# Substitutions in a minibinder against a Roseobacter DUF2218 protein

The binder covered a helical surface of the DUF2218 domain-containing protein from Roseobacter, where positively charged side chains lay among histidines and phenylalanines. Every structure and binding effect described here came from computation rather than measurement.

Target sequence: MDMSKLTGTFATPFAAKYMTQLCKHWAHKGAAEWTDTAGSVTLPFGHLSFQATEDRLMATVTLAEGSDATTAKEVMDSHLQRFAFREGFEQMQWADTG

Starting minibinder, 85 residues: SLAYQNRLTDPYVDAIKSGSTEDFLRFRDYAAEFLRNGISVYGLLDMLIPVYEKALAALAKEDPKIVKRNATSAMDKMLDFAAAQ

Structure prediction before any mutation:
């Protein structure tokens, strides 16, 4: 059982667009891959796995040892606040059990 | 610096105020220069979103729907250009 996972969801018809923007943004760090429907990013605080459907963006964060869940949520939410600003995005719906 | 950021944000404010195609294109051209100098789309949005919020607050007394439309349209044109790069 791995208790270091977080799952966030964001209902949007633009999920693939936002996922691509996130992955491209972090690709400048050299550790991002994506397709039309899925993405993967490695950051110092953990690993991000994205799934984009026609109506939803889902992010799964696997925290690195010693990393703080609140900080990871803030990083994800602050980036989507920029890319999804036109939809008035404030935060993902984060799952307690991850 | 503030002076450096004003090269992006001043044309954006001008485009919001006028709503003209000429000003939208001038804003886009300044944003394109930032991108060529290595500023990410995230960085552009980080600089522009606070200006958008201030413009809505400061200019809304005249016509808040037009101000919001111009601010969103200018931003959308810049983002579409950046995505094509």
């Amino acid at each position: 059982m791995d208790m270091s996972k977080l799952t966030g969801t964001f209902a949007t018809p633009f999920a693939a667009k936002y996922m691509t923007q996130l992955c491209k943004h972090w690709a400048h760090k050299g550790a991002a891959e994506w397709t039309d429907t899925a993405g993967s990013v490695t950051l110092p605080f953990g690993h991000l796995s994205f799934q984009a459907t026609e109506d939803r963006l889902m992010a799964t964060v696997t925290l690195a040892e010693g990393s703080d869940a609140t900080t990871a949520k803030e990083v994800m939410d602050s980036h989507l606040q920029r890319f999804a600003f036109r939809e008035g995005f404030e935060q993902m719906q984060w799952a307690d059990t991850g | 610096s503030l002076a450096y950021q004003n090269r992006l944000t001043d044309p954006y404010v001008d485009a919001i105020k006028s709503g003209s195609t000429e000003d939208f294109l001038r804003f886009r051209d300044y944003a394109a220069e930032f991108l060529r100098n290595g500023i990410s789309v995230y960085g552009l949005l980080d600089m522009l979103i606070p200006v958008y919020e201030k413009a809505l607050a400061a200019l809304a007394k005249e016509d808040p729907k037009i101000v919001k439309r111009n601010a969103t349209s200018a931003m959308d044109k810049m983002l579409d250009f950046a995505a094509a790069q």

On the binder's third helix, Tyr42 lay against target His25, His79 and Arg82, Leu45 against Arg82 and Phe83, Ile49 against Arg82 and Phe85, and Tyr52 against Phe85. Binder Asp46 formed a salt bridge with target Arg82. On the binder's fourth helix, Met75 met target Phe85, and Asp76 paired with target Arg86.

All substitutions were in the binder. Each variant was built from, and compared with, the baseline, meaning the best design up to that point.

## Tyrosine 42 to arginine and leucine 45 to arginine

Arginines at both positions were predicted to diminish binding. The original side chains flanked target Arg82, whereas the variant had no reliable placement. Added positive charge may have repelled that arginine, though neither substitution was tested alone.

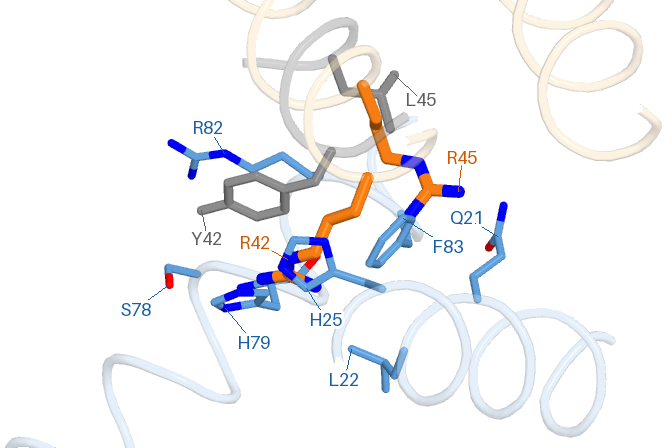
Tyrosine 42 and leucine 45 to arginine, with old side chains gray, new ones orange and target residues, including His25, Arg82 and Phe83, blue. Each close-up shows one of several predicted models, with close polar atoms joined by dashes; the discussion ignores those that don't recur across predictions.

## Aspartate 76 to glutamate

Glutamate at 76 diminished predicted binding. The aspartate had paired with target Arg86, and no dependable complex emerged without it. Glutamate keeps the charge but adds a methylene group, so reach probably mattered.

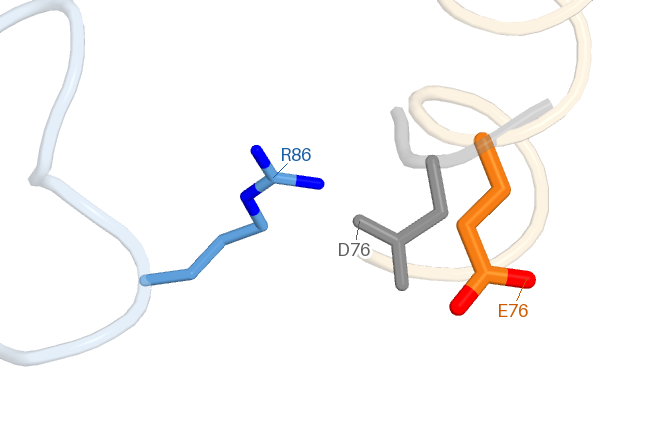
Aspartate 76 to glutamate, beside target Arg86.

## Valine 41 to methionine and leucine 45 to phenylalanine

Methionine at 41 with phenylalanine at 45 was expected to diminish binding. Binder Val41 had only grazed target Phe83, while Leu45 rested against it and Arg82. Larger side chains may have crowded this patch, but the variant's position was too uncertain to tell.

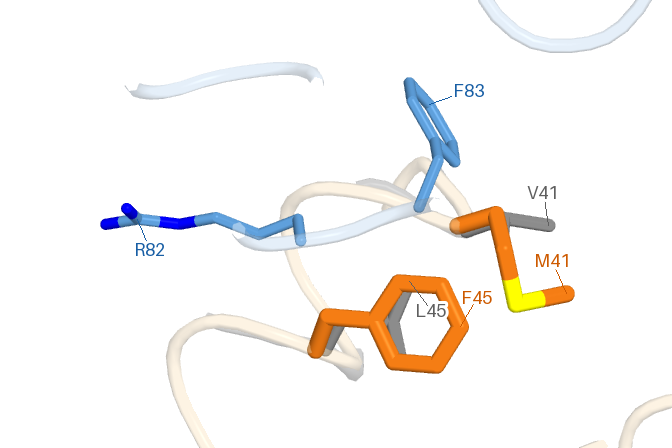
Valine 41 to methionine and leucine 45 to phenylalanine, near target Arg82 and Phe83.

## Aspartate 46 to glutamate

With glutamate at 46, binding was predicted to diminish. No convincing arrangement replaced the one in which aspartate bridged to target Arg82. The longer acid presumably fitted that spacing less well.

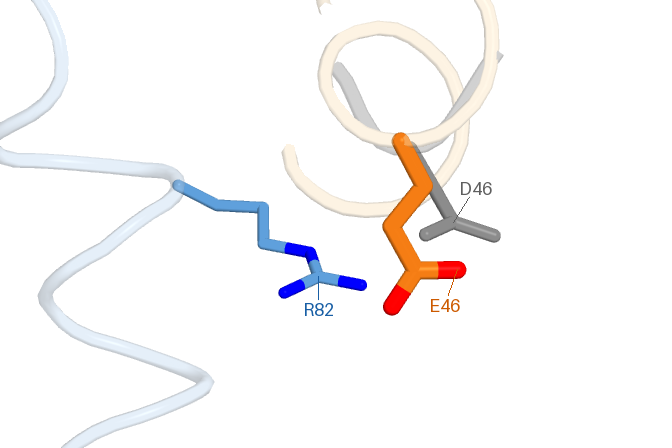
Aspartate 46 to glutamate, beside target Arg82.

## Aspartate 46 to asparagine and aspartate 76 to glutamate

Combining asparagine at 46 with glutamate at 76 diminished computed binding. The partner of target Arg82 lost its charge, the partner of Arg86 grew longer, and the binding mode became unclear. Either change could have contributed.

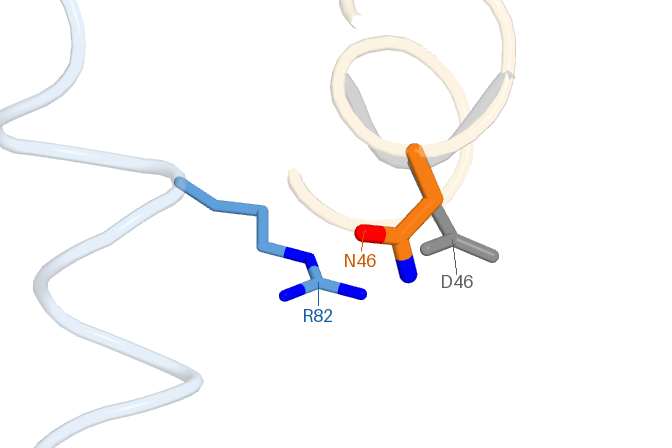
Aspartate 46 to asparagine, beside target Arg82.

## Tyrosine 42 to threonine

Threonine at 42 was predicted to boost binding greatly, and this variant became the baseline. The smaller residue kept contact with target Arg82 but gave up His25 and His79. The binder shifted: its Ile49 left Arg82, its Tyr52 and Met75 reached target Arg86, and its Thr72 gained a backbone hydrogen bond to that arginine. The benefit plausibly came from this repositioning more than from threonine's own contacts.

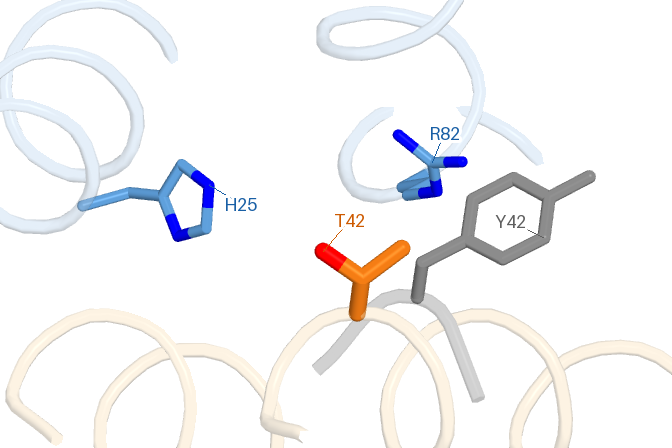
Tyrosine 42 to threonine, near target His25 and Arg82.

## Aspartate 76 to glutamate, with Thr42 present

On the new baseline, glutamate at 76 sharply diminished predicted binding. Aspartate had still bridged to target Arg86, and the variant again could not be placed reliably, reinforcing the inference that the shorter acid fitted better.

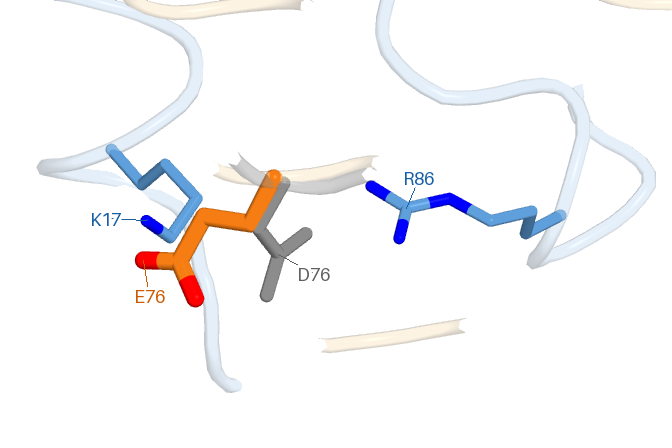
Aspartate 76 to glutamate, near target Lys17 and Arg86.

## Leucine 48 to methionine

Methionine at 48, in the third helix, was predicted to diminish binding greatly. Leucine had only brushed target Phe85, yet the variant lacked a well-defined complex. So slight a contact did not explain the loss.

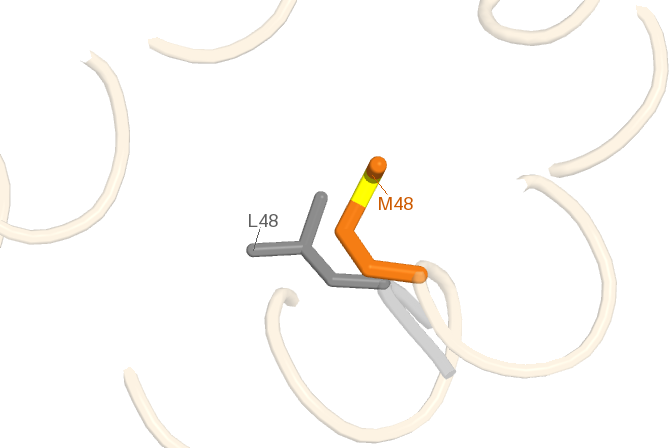
Leucine 48 to methionine, with no target residue close enough to be drawn.

## Threonine 72 to isoleucine

Placing isoleucine at 72 strongly diminished modelled binding. Threonine had made a backbone hydrogen bond to target Arg86, while isoleucine's contacts could not be established. A wholly nonpolar side chain may have been unsuited to this charged neighbourhood.

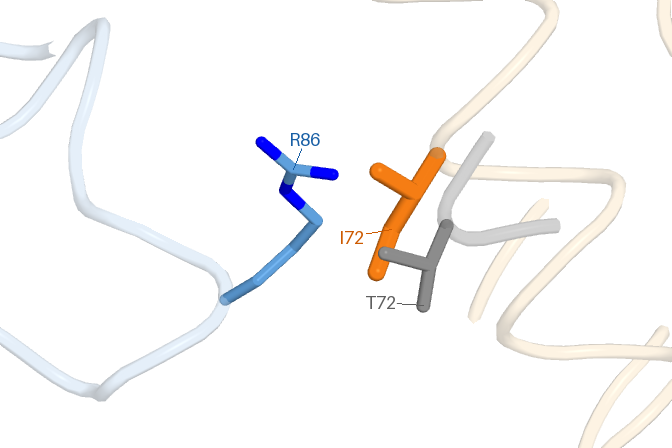
Threonine 72 to isoleucine, beside target Arg86.

## Threonine 42 to tryptophan and isoleucine 49 to phenylalanine

Tryptophan at 42 and phenylalanine at 49 were together expected to diminish binding severely. Their predecessors had touched target Arg82 and Phe85, respectively, and the new arrangement was uncertain. One or both rings may have fitted poorly.

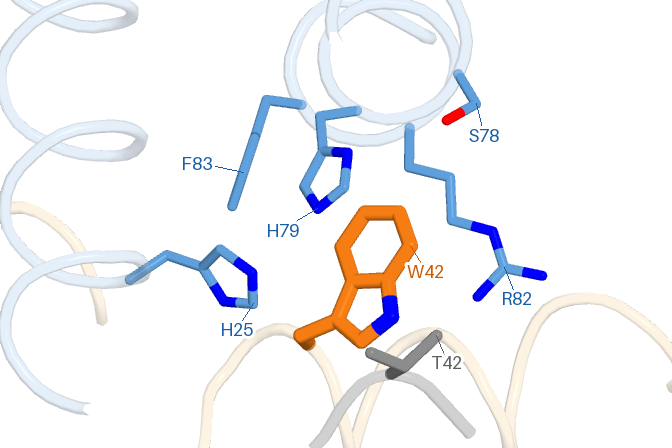
Threonine 42 to tryptophan, near target His25, His79, Arg82 and Phe83.

## Aspartate 46 to glutamine

With glutamine at 46, predicted binding diminished steeply. A neutral amide can form hydrogen bonds but cannot replace the salt bridge to target Arg82, which may explain why no trustworthy complex appeared.

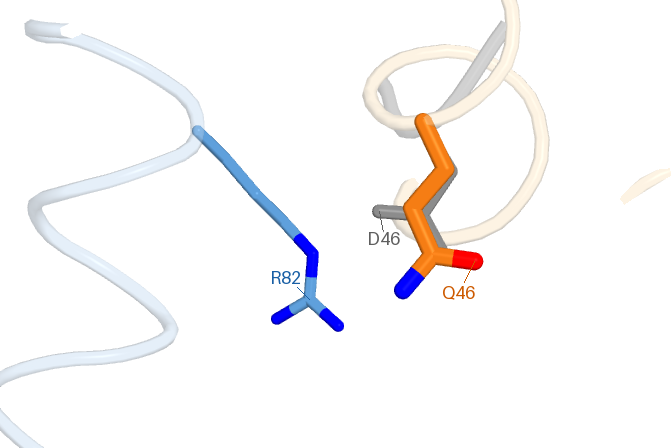
Aspartate 46 to glutamine, beside target Arg82.

## Isoleucine 49 to glutamate

Glutamate at 49 left predicted binding about the same and was not kept. Like isoleucine, it lay against target Phe85, probably through its methylene groups. Binder Leu48 gained contact with Phe85 while Thr42 lost contact with target Arg82, changes that may have offset each other.

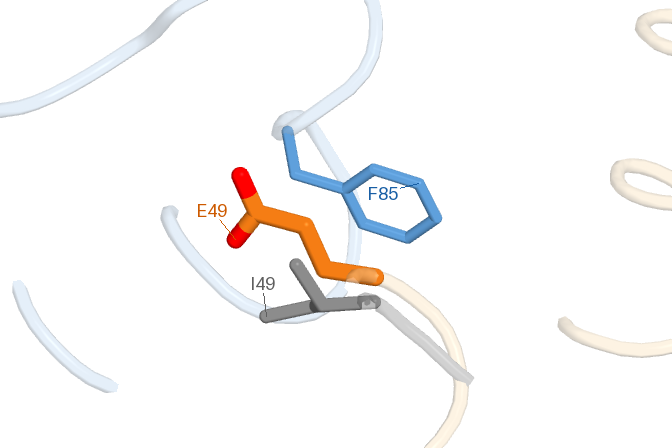
Isoleucine 49 to glutamate, beside target Phe85.

## Threonine 72 to aspartate

Aspartate at 72 was predicted to boost binding and joined Thr42 in the baseline. A salt bridge to target Arg86 replaced the backbone hydrogen bond, and binder Asp76 gained a bridge to target Lys17. These charge pairs apparently outweighed the losses: binder Leu79 left target Phe83 and Phe85, and binder Ala84 lost its backbone hydrogen bond to target His28.

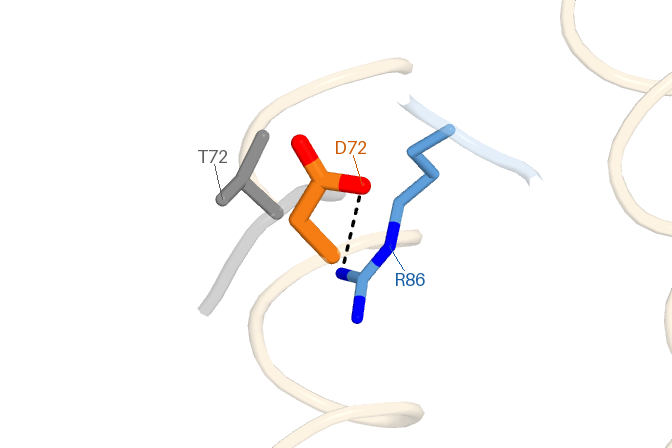
Threonine 72 to aspartate, beside target Arg86.

## Isoleucine 49 to leucine

Leucine at 49 greatly diminished computed binding. In this baseline, isoleucine touched target Arg82 and Phe85, but its isomer yielded no clear binding mode. Branching may have mattered, although the contacts did not explain why leucine fared badly where glutamate had been tolerated.

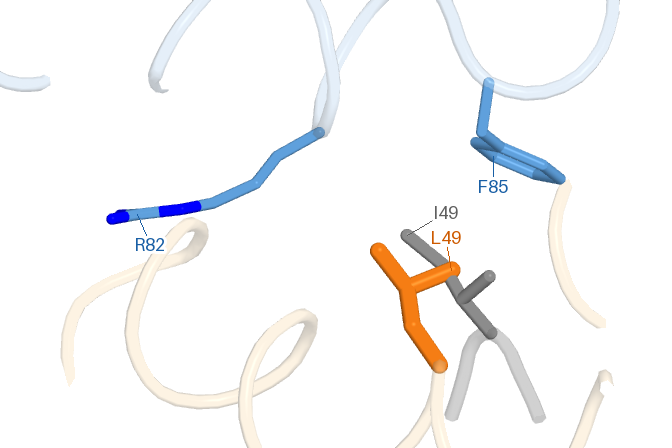
Isoleucine 49 to leucine, near target Arg82 and Phe85.

## Threonine 42 to tyrosine and isoleucine 49 to lysine

Tyrosine at 42 with lysine at 49 was predicted to boost binding, and both entered the baseline. Threonine had by now lain against target His25, Arg82 and Phe83. Tyrosine contacted His25, His79 and Arg82 and hydrogen-bonded to the histidines. Lysine kept isoleucine's contact with target Phe85 but not with Arg82. Binder Leu48 also met Phe85, and binder Leu79 returned to Phe83 and Phe85.

Neither substitution could be credited alone. Since removing tyrosine had helped earlier, its value may have depended on the residues at 49 and 72.

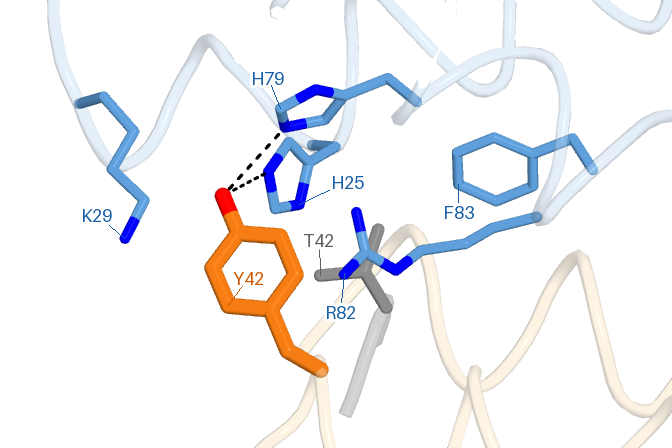
Threonine 42 to tyrosine, near target His25, Lys29, His79, Arg82 and Phe83.

## Alanine 58 to lysine

Lysine at 58 made no appreciable difference to predicted binding, so alanine stayed. Neither residue held a lasting contact with the target from this part of the third helix.

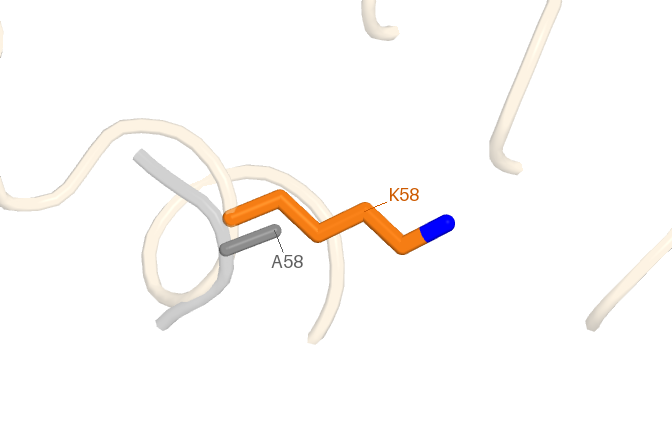
Alanine 58 to lysine, with no target residue near enough to appear.

## Leucine 45 to aspartate

Aspartate at 45 was expected to diminish binding greatly. It still touched target Arg82, without forming a salt bridge, but lost Phe83. Binder Tyr42 also lost its hydrogen bond and packing with target His79. Despite the nearby positive charge, this position seemed to need a hydrophobic side chain.

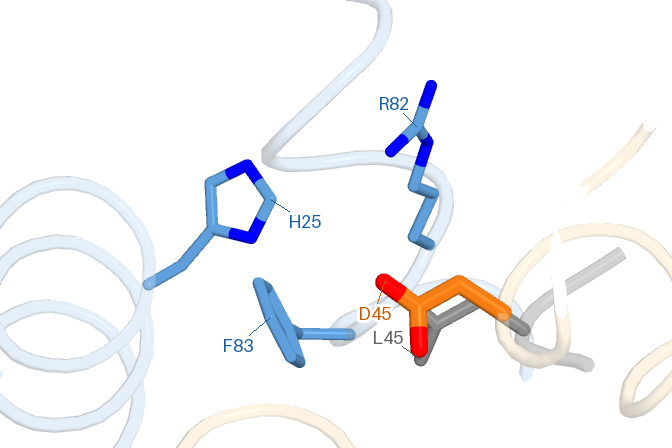
Leucine 45 to aspartate, near target His25, Arg82 and Phe83.

## Leucine 45 to phenylalanine

Phenylalanine alone at 45 sharply diminished predicted binding. It retained leucine's contacts with target Arg82 and Phe83, but binder Leu48 parted from target Phe85. The rigid ring may have disturbed neighbouring packing, though that hardly accounted for so large an effect.

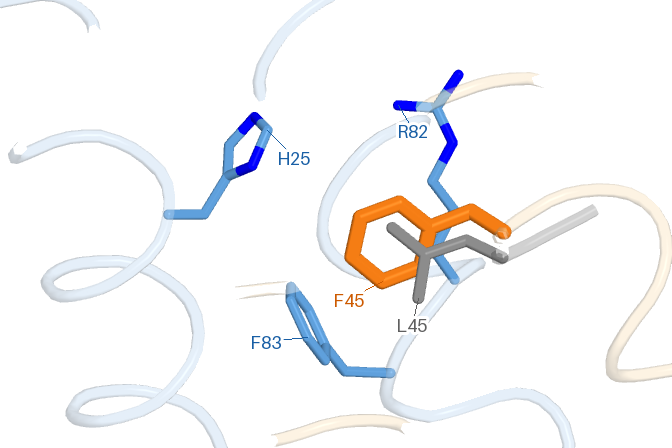
Leucine 45 to phenylalanine, near target His25, Arg82 and Phe83.

## Tyrosine 42 to glutamate and aspartate 72 to glutamate

Glutamates at 42 and 72 were predicted to diminish binding. Binder Glu42 kept contact with target His25 and Arg82 and gained a salt bridge to Lys29, but lost His79. Binder Glu72 preserved aspartate's interactions with target Arg86. Losing His79 was a plausible cause, although the two substitutions were not separated.

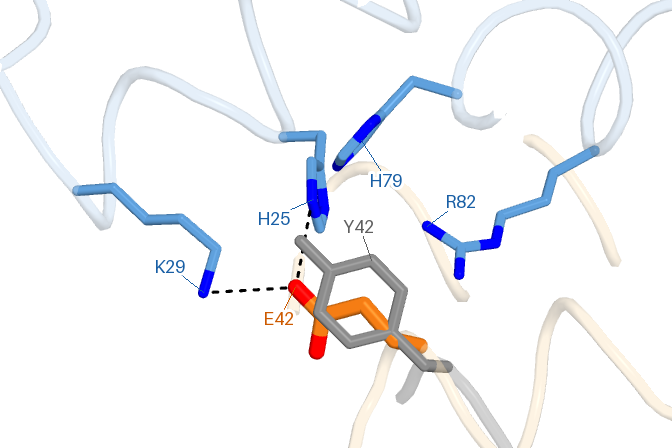
Tyrosine 42 to glutamate, near target His25, Lys29, His79 and Arg82.

## The resulting design

The best design came from the variant combining threonine 42 to tyrosine with isoleucine 49 to lysine. With Tyr42 restored, it differed from the start only by isoleucine 49 to lysine and threonine 72 to aspartate. It was predicted to bind far better than the start, through a confidently modelled interface.

Final sequence: SLAYQNRLTDPYVDAIKSGSTEDFLRFRDYAAEFLRNGISVYGLLDMLKPVYEKALAALAKEDPKIVKRNADSAMDKMLDFAAAQ

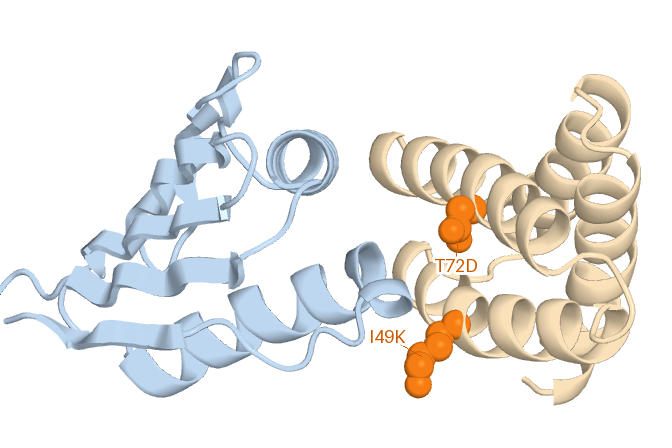
The whole final complex, with the target pale blue, the binder pale orange and the side chains that differ from the start as orange spheres.

## What this target wants from a binder

The predictions favored short acids facing the target's positive charges: binder Asp46 at Arg82, Asp72 at Arg86, and Asp76 at Lys17 and Arg86. Charge alone seemed insufficient, since glutamate fared worse at both 46 and 76.

They also favored closely fitted packing over target Phe83 and Phe85, supplied by binder Leu45, Leu48, Lys49, Tyr52, Met75 and Leu79. Position 49 accepted either charge while touching Phe85. At 42, threonine was preferred in the starting context, whereas the best design used tyrosine to hydrogen-bond to target His25 and His79. Binder Asp80, Ala83 and Ala84, never varied, added hydrogen bonds to target Gln21, His25 and His28, respectively, the alanines through the backbone.

The predictions argued against neutral amides at 46, charged or aromatic residues at 45, methionine at 48, leucine at 49 and isoleucine at 72. Arginine, tryptophan and glutamate at 42 were disfavored too, but were tested only alongside other substitutions. Across this surface, even conservative changes in length or branching could greatly diminish predicted binding.